# Side-chain requirements of a minibinder against ribonuclease VapC

The site on the bacterial ribonuclease VapC poses a mixed chemical problem. Leucine and phenylalanine side chains lie among acidic and basic residues, on helices and their adjoining loops. A binder has to cover nonpolar surface without leaving buried polar groups short of partners.

Target sequence: MKLMLDTNICIYLIKKHPVSVLDRFRSFQVGTIGISIITLAELLYGVAKSRDPARNREALSEFTAPLEVAPFDTDAAAEYGRVRTVLEKQGRLIGAMDLLIAAHAVSLDVTLITNNIAEFKRVPRLNVENWL

Starting binder, 84 residues: SKEKEALKMRKSSLEKYERAKRVLRFLGFEVDKEKLAEAFLKEYEKSSKSKPIKVDLKVDGDKITITVSVGDDKVKVEGKKKKR

This is the structural model for those sequences.
């Protein structure tokens, strides 16, 4: 895995809009892009809550098929503690799910793809890109 | 049909066959369904628990190449981007 997608980018890809995001995704070798298990949990919640869970479950299954889904292991947990402490001391804490995803990306030494650059730039040692 | 034969593969190989179809659908590419199934069946004959099927999908412009392999043996299937 070289790149990790945040939840918002995943939603754009599931909807296949804007086309520029989908084209960017297609340009990478299948299997080099992934998501955190935390992101998958958020997407599964969205499916369960949706008007048509069966249809949205199928769409999610198609979306995740080309992806790596990274487990949240002890290395990720260690980075979470370190990153959270740094951000708390700076008074710059971010949302809980975003913090888990960011720490996970740091632990894997991957670039996080997000449209919320301003928030994730606060995380030390995290490389971020915006595909929008 | 080769597609029906592919559905009889052991679980681990069937999962890879079904995943390849989902990837193609998400990325918006079409392949000859019988050729895809045939490629999986050919490599399935050479596979075992210790020598599993590996699948690689590579996009190049309007084309996609699916490589189905066991060890050093490979079968390639080409697909094209769907028109809308």
């Amino acid at each position: 895995m070289k790149l990790m997608l945040d939840t918002n980018i995943c939603i754009y890809l599931i909807k296949k809009h804007p086309v520029s995001v989908l084209d960017r995704f297609r340009s990478f070798q299948v299997g080099t892009i992934g998501i955190s298990i935390i992101t998958l949990a958020e997407l599964l919640y969205g499916v369960a809550k949706s008007r048509d869970p069966a249809r949205n479950r199928e769409a999610l299954s198609e979306f995740t098929a080309p992806l790596e889904v990274a487990p949240f292991d002890t290395d990720a947990a260690a980075e979470y503690g370190r990153v959270r402490t740094v951000l708390e001391k700076q008074g710059r804490l971010i949302g809980a799910m975003d913090l888990l995803i960011a720490a996970h990306a740091v632990s894997l030494d991957v670039t996080l793809i997000t449209n919320n650059i301003a928030e994730f730039k606060r995380v030390p040692r995290l490389n971020v890109e915006n595909w929008l | 049909s080769k597609e029906k034969e592919a559905l009889k593969m052991r679980k681990s190989s069937l999962e890879k066959y079904e995943r390849a179809k989902r990837v193609l659908r998400f990325l918006g590419f079409e392949v000859d369904k019988e050729k895809l199934a045939e490629a999986f069946l050919k490599e399935y004959e050479k596979s075992s628990k210790s020598k599993p099927i590996k699948v690689d999908l590579k996009v190049d412009g309007d084309k996609i190449t699916i490589t189905v392999s066991v060890g050093d043996d490979k079968v390639k299937v080409e697909g094209k981007k769907k028109k809308r």

All structures here are computed rather than measured, as is every judgment that a mutation strengthens, weakens or preserves binding. Each variant is compared with the current lead, initially the starting binder, and a mutation is carried forward only where stated.

## R22Y

When introduced into the binder, R22Y is predicted to impair binding severely. Arg22, on the binder's second helix, rests against target Ser61, whereas the tyrosine variant cannot be placed reliably on the target. A rigid, neutral ring may be a poor substitute for a flexible cation beside this acidic stretch of target helix.

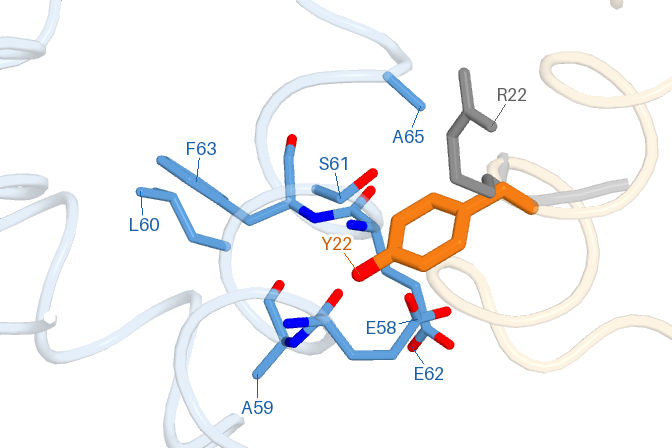
R22Y is overlaid on the lead's pose near target Glu58, Ser61 and Glu62, with the old side chain gray, the new one orange and target residues blue. In every panel, a dashed line is a polar contact in that particular model; only those that persist from model to model count as bonds in the text.

## F26R

Modelling suggests that F26R greatly hinders recognition of the target. Binder Phe26, also on the second helix, nestles among target Leu13, Lys16, Leu22, Phe25, Glu62 and Phe63, with a backbone hydrogen bond to Lys16. Arginine gives no dependable bound structure, probably because this largely nonpolar pocket offers little compensation for burying a charge.

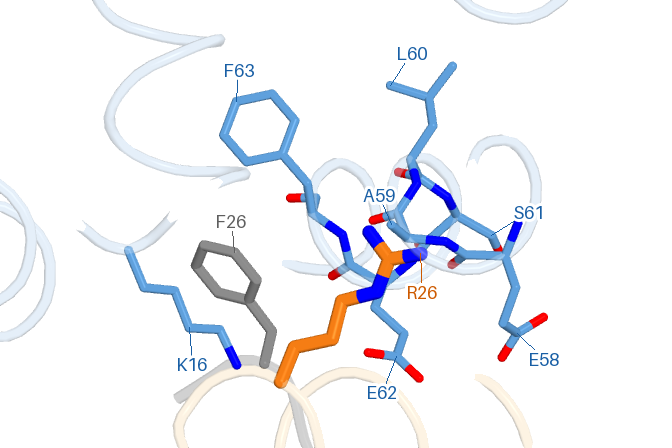
F26R is overlaid on the lead's pose near target Lys16, Glu62 and Phe63.

## R19Y

R19Y is expected to render the binder far less sticky toward the target. Arg19, on the binder's second helix, lies against target Ala65 and hydrogen-bonds to its backbone. The variant's position is uncertain, but tyrosine plausibly cannot reproduce the way arginine presents a donor to that backbone.

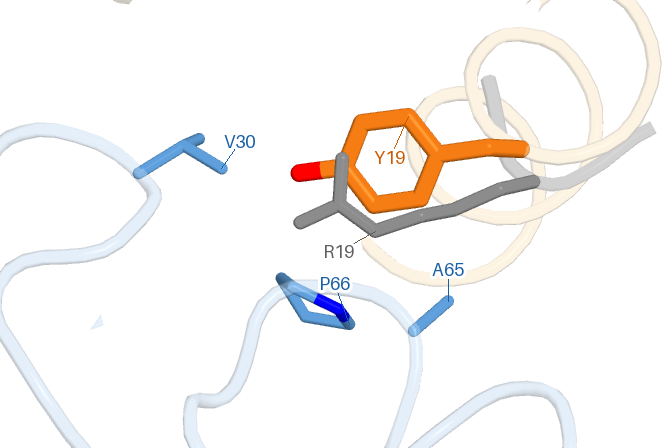
R19Y is shown with target Val30, Ala65 and Pro66.

## F26I

Introducing F26I impairs predicted binding. The pocket contacts of binder Phe26 give way to an unresolved binding mode. Isoleucine is nonpolar but shorter and branched, which suggests that the pocket needs the size and flat shape of a ring as well as hydrophobicity.

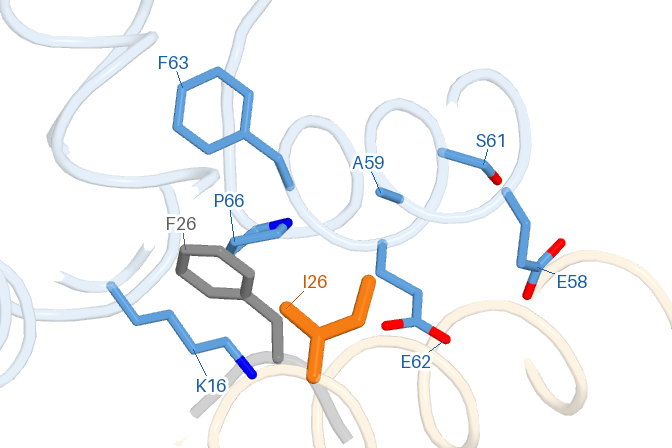
F26I is overlaid on the lead's pose near target Lys16, Glu62, Phe63 and Pro66.

## R22T

The calculations suggest that R22T strongly hinders recognition. No trustworthy arrangement replaces the one in which binder Arg22 meets target Ser61. Since both small threonine and bulky tyrosine fare badly, arginine's charge and flexible reach probably matter more than volume.

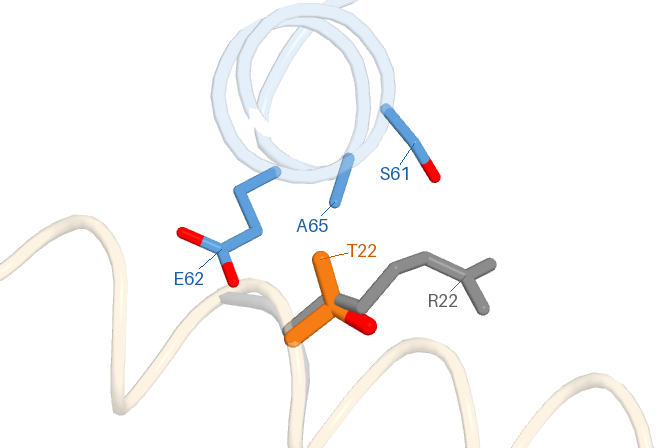
R22T is overlaid on the lead's pose near target Ser61, Glu62 and Ala65.

## R19M

R19M leaves the modelled binder less sticky. Methionine is long and flexible like binder Arg19, but its side chain cannot donate the hydrogen bond to target Ala65. That loss is a likely cause, although the complex is too uncertain to reveal methionine's own contacts.

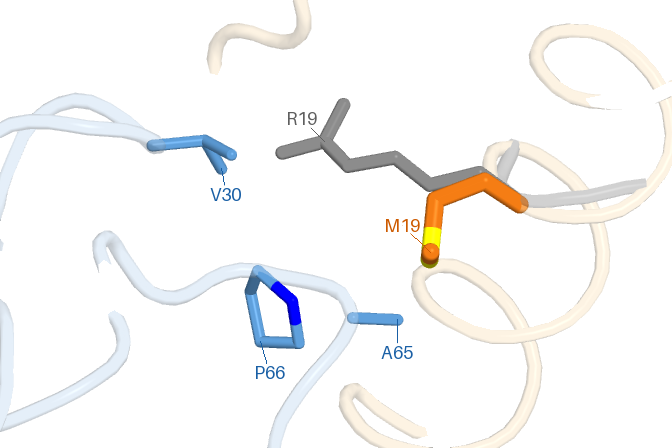
R19M is overlaid on the lead's pose near target Val30, Ala65 and Pro66.

## L57Y

When introduced into the binder, L57Y improves predicted binding. Position 57, on the binder's first strand, touches target Val30 as either leucine or tyrosine, and the broader ring may cover it better. Elsewhere, binder Arg19 gains a hydrogen bond to the backbone of target Leu67, while binder Asp56 loses one to target Gln29, so the benefit could be partly indirect. This variant becomes the current lead.

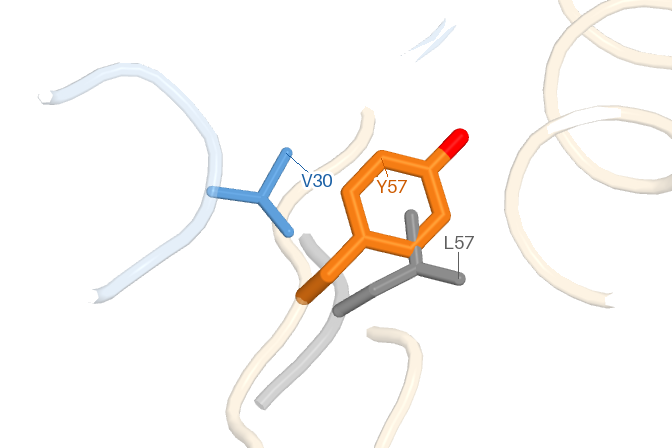
L57Y is shown with target Val30.

## R25Y

Modelling suggests that R25Y sharply hinders recognition. In the current lead, Arg25 of the second helix lies along target Glu62 and forms a salt bridge with it. Tyrosine yields no convincing complex, presumably because a neutral ring cannot replace the ion pair.

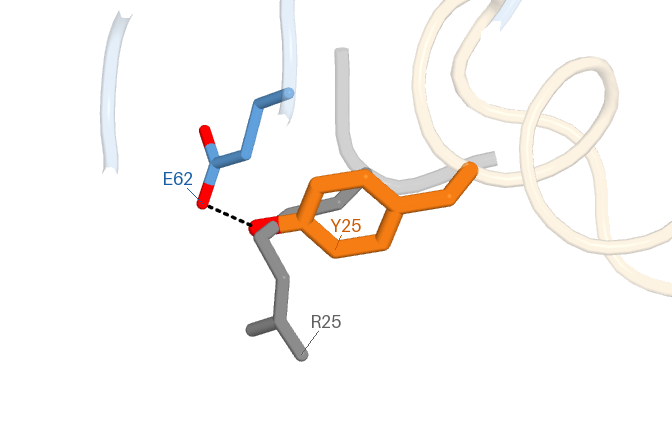
R25Y is shown with target Glu62.

## R19I

R19I is computed to make the binder much less sticky. Binder Arg19 now hydrogen-bonds to the target backbone at Ala65 and Leu67, which an isoleucine side chain cannot do, and the variant has no well-defined placement. Together with tyrosine and methionine, this points to a need for arginine's far-reaching donor groups.

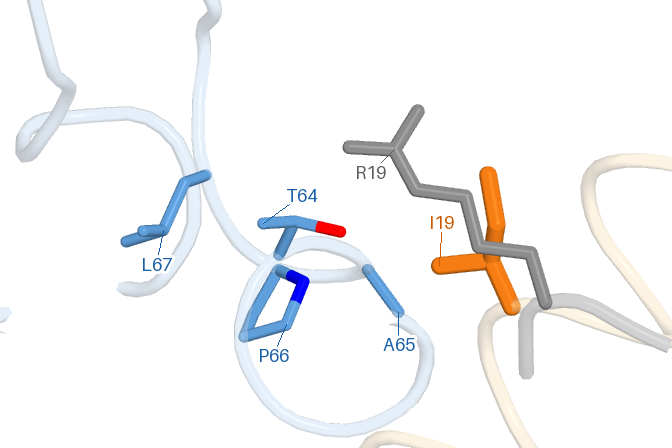
R19I is shown with target Thr64, Ala65, Pro66 and Leu67.

## R25M

Placed in the current lead, R25M severely impairs predicted binding. Methionine could in principle mimic the packing of binder Arg25 against target Glu62, yet no reliable complex emerges. Both neutral replacements thus implicate the salt bridge.

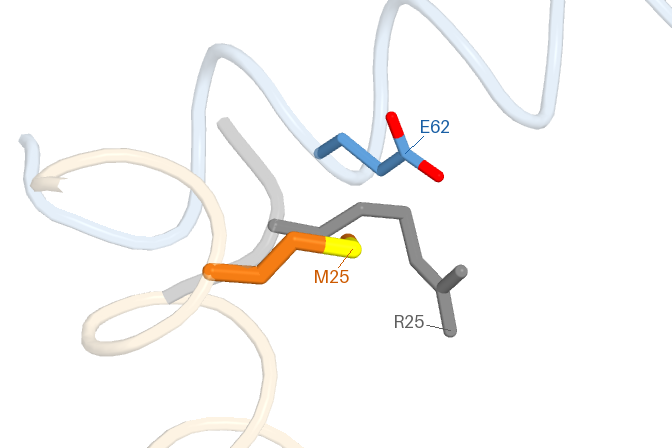
R25M is shown with target Glu62.

## K58Y

The calculations suggest that K58Y enhances recognition. Lys58, on the binder's first strand, has no lasting contact with the target, whereas tyrosine leans against target Gln29. The neighbouring binder Val59 gains a backbone hydrogen bond to the same glutamine, so the ring may help seat the strand against this target loop.

The backbone hydrogen bond of binder Phe26 also moves from target Lys16 to target Arg26, and binder Lys81 is no longer near the like charge of that arginine. K58Y joins L57Y in the current lead.

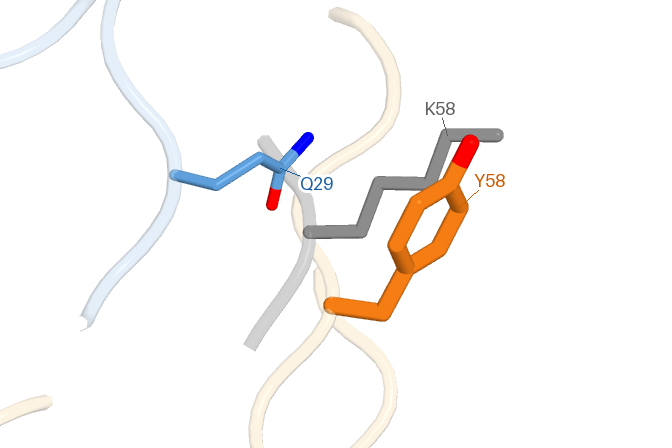
K58Y is shown with target Gln29.

## K11S

K11S is expected to leave the binder about as sticky as before. Neither lysine nor serine at this position on the binder's second helix steadily touches the target, which likely explains the indifference. The current lead keeps Lys11.

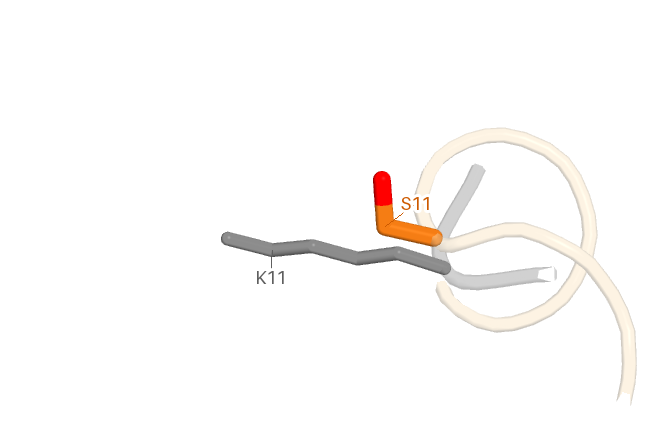
K11S is shown with no target residue close enough to draw.

## Y58W

Introducing Y58W has essentially no effect on predicted binding. Tryptophan rests on target Gln29 as binder Tyr58 does, suggesting that an aromatic face suffices and a larger one adds little. Tyr58 stays.

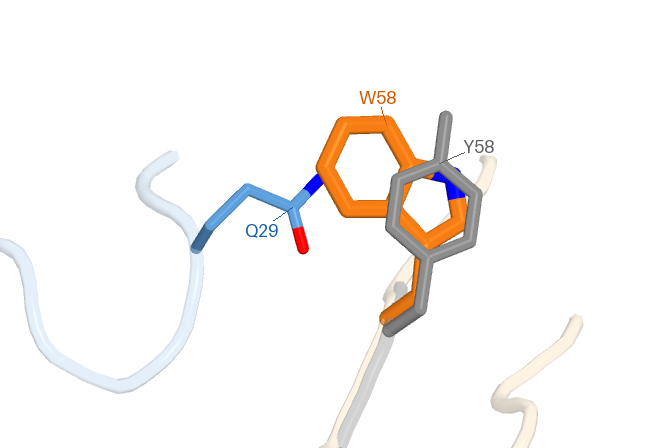
Y58W is shown with target Gln29.

## K81R

Modelling suggests that K81R enhances recognition. Lys81, in a loop near the binder's C-terminus, makes no persistent target contact, while arginine approaches the like-charged target Arg26. Hydrogen bonds from binder Arg19 to the target Leu67 backbone and from binder Arg22 to target Ser61 are lost. These seemingly unfavorable changes do not explain the gain. K81R is carried into the current lead.

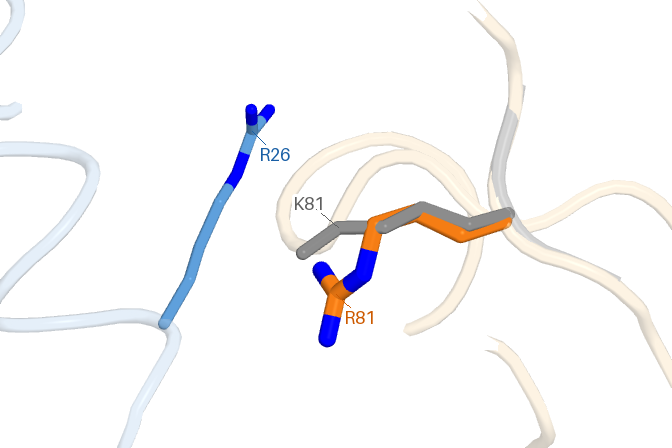
K81R is shown with target Arg26.

## Y57I

Y57I is predicted to render the binder far less sticky. Isoleucine still touches target Val30, as binder Tyr57 does, so the contact alone does not account for the drop. With leucine also ranking below tyrosine, a broad ring may fit here better than a branched aliphatic chain.

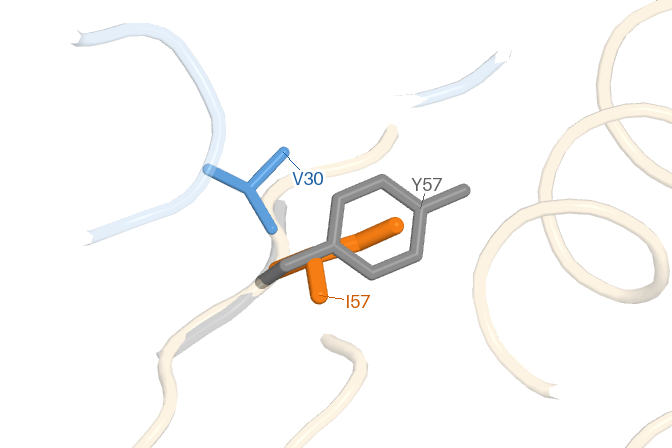
Y57I is shown with target Val30.

## R84K

When introduced into the current lead, R84K leaves computed binding about the same. The binder's terminal Arg84 forms a salt bridge with target Asp23 and sits near target Arg26. Lysine keeps the bridge without the like-charge approach, so either cation appears adequate. Arg84 is retained.

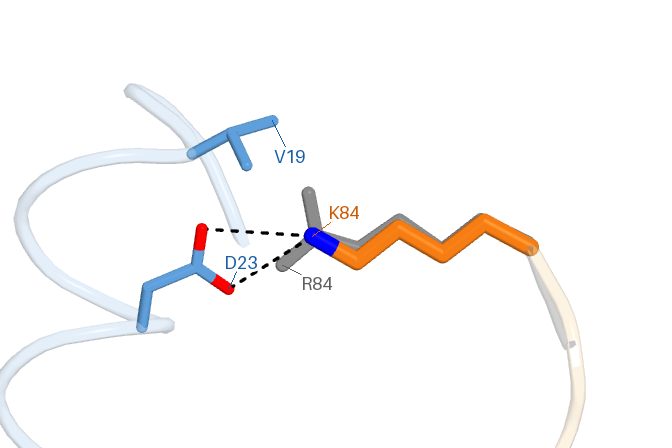
R84K is shown with target Val19 and Asp23.

## L57Y, K58Y and K81R together

The best design overall carries these three mutations and is predicted to bind far better than the starting binder, with a confidently modelled interface.

Final sequence: SKEKEALKMRKSSLEKYERAKRVLRFLGFEVDKEKLAEAFLKEYEKSSKSKPIKVDYYVDGDKITITVSVGDDKVKVEGKRKKR

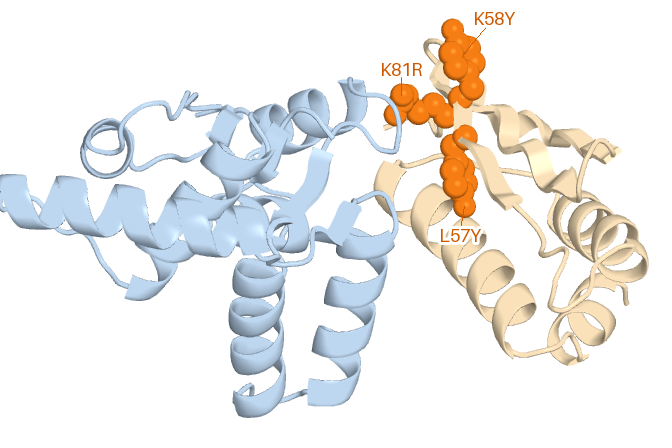
The final complex is shown with the target pale blue, the binder pale orange and the side chains changed by L57Y, K58Y and K81R as orange spheres.

## What VapC wants from a binder

The predictions favor a helix that sets Phe26 into the pocket lined by target Leu13, Leu22, Phe25 and Phe63, with arginines serving the polar rim. Binder Arg19 hydrogen-bonds to the backbone of target Ala65, binder Arg22 pairs with target Glu58 in the final complex, and binder Arg25 pairs with target Glu58 and Glu62. Binder Val23 and Leu27 add nonpolar packing, though no variant tests them.

On the binder's first strand, the predictions favor aromatic side chains: tyrosine at 57 against target Val30, and tyrosine or tryptophan at 58 against target Gln29. Arginine is preferred to lysine at binder position 81 for unclear reasons, while either serves at 84 opposite target Asp23.

The substitutions to avoid, on this computed evidence, are neutral residues in place of binder Arg19, Arg22 or Arg25, a charged or smaller branched side chain in place of Phe26, and a branched aliphatic residue in place of Tyr57.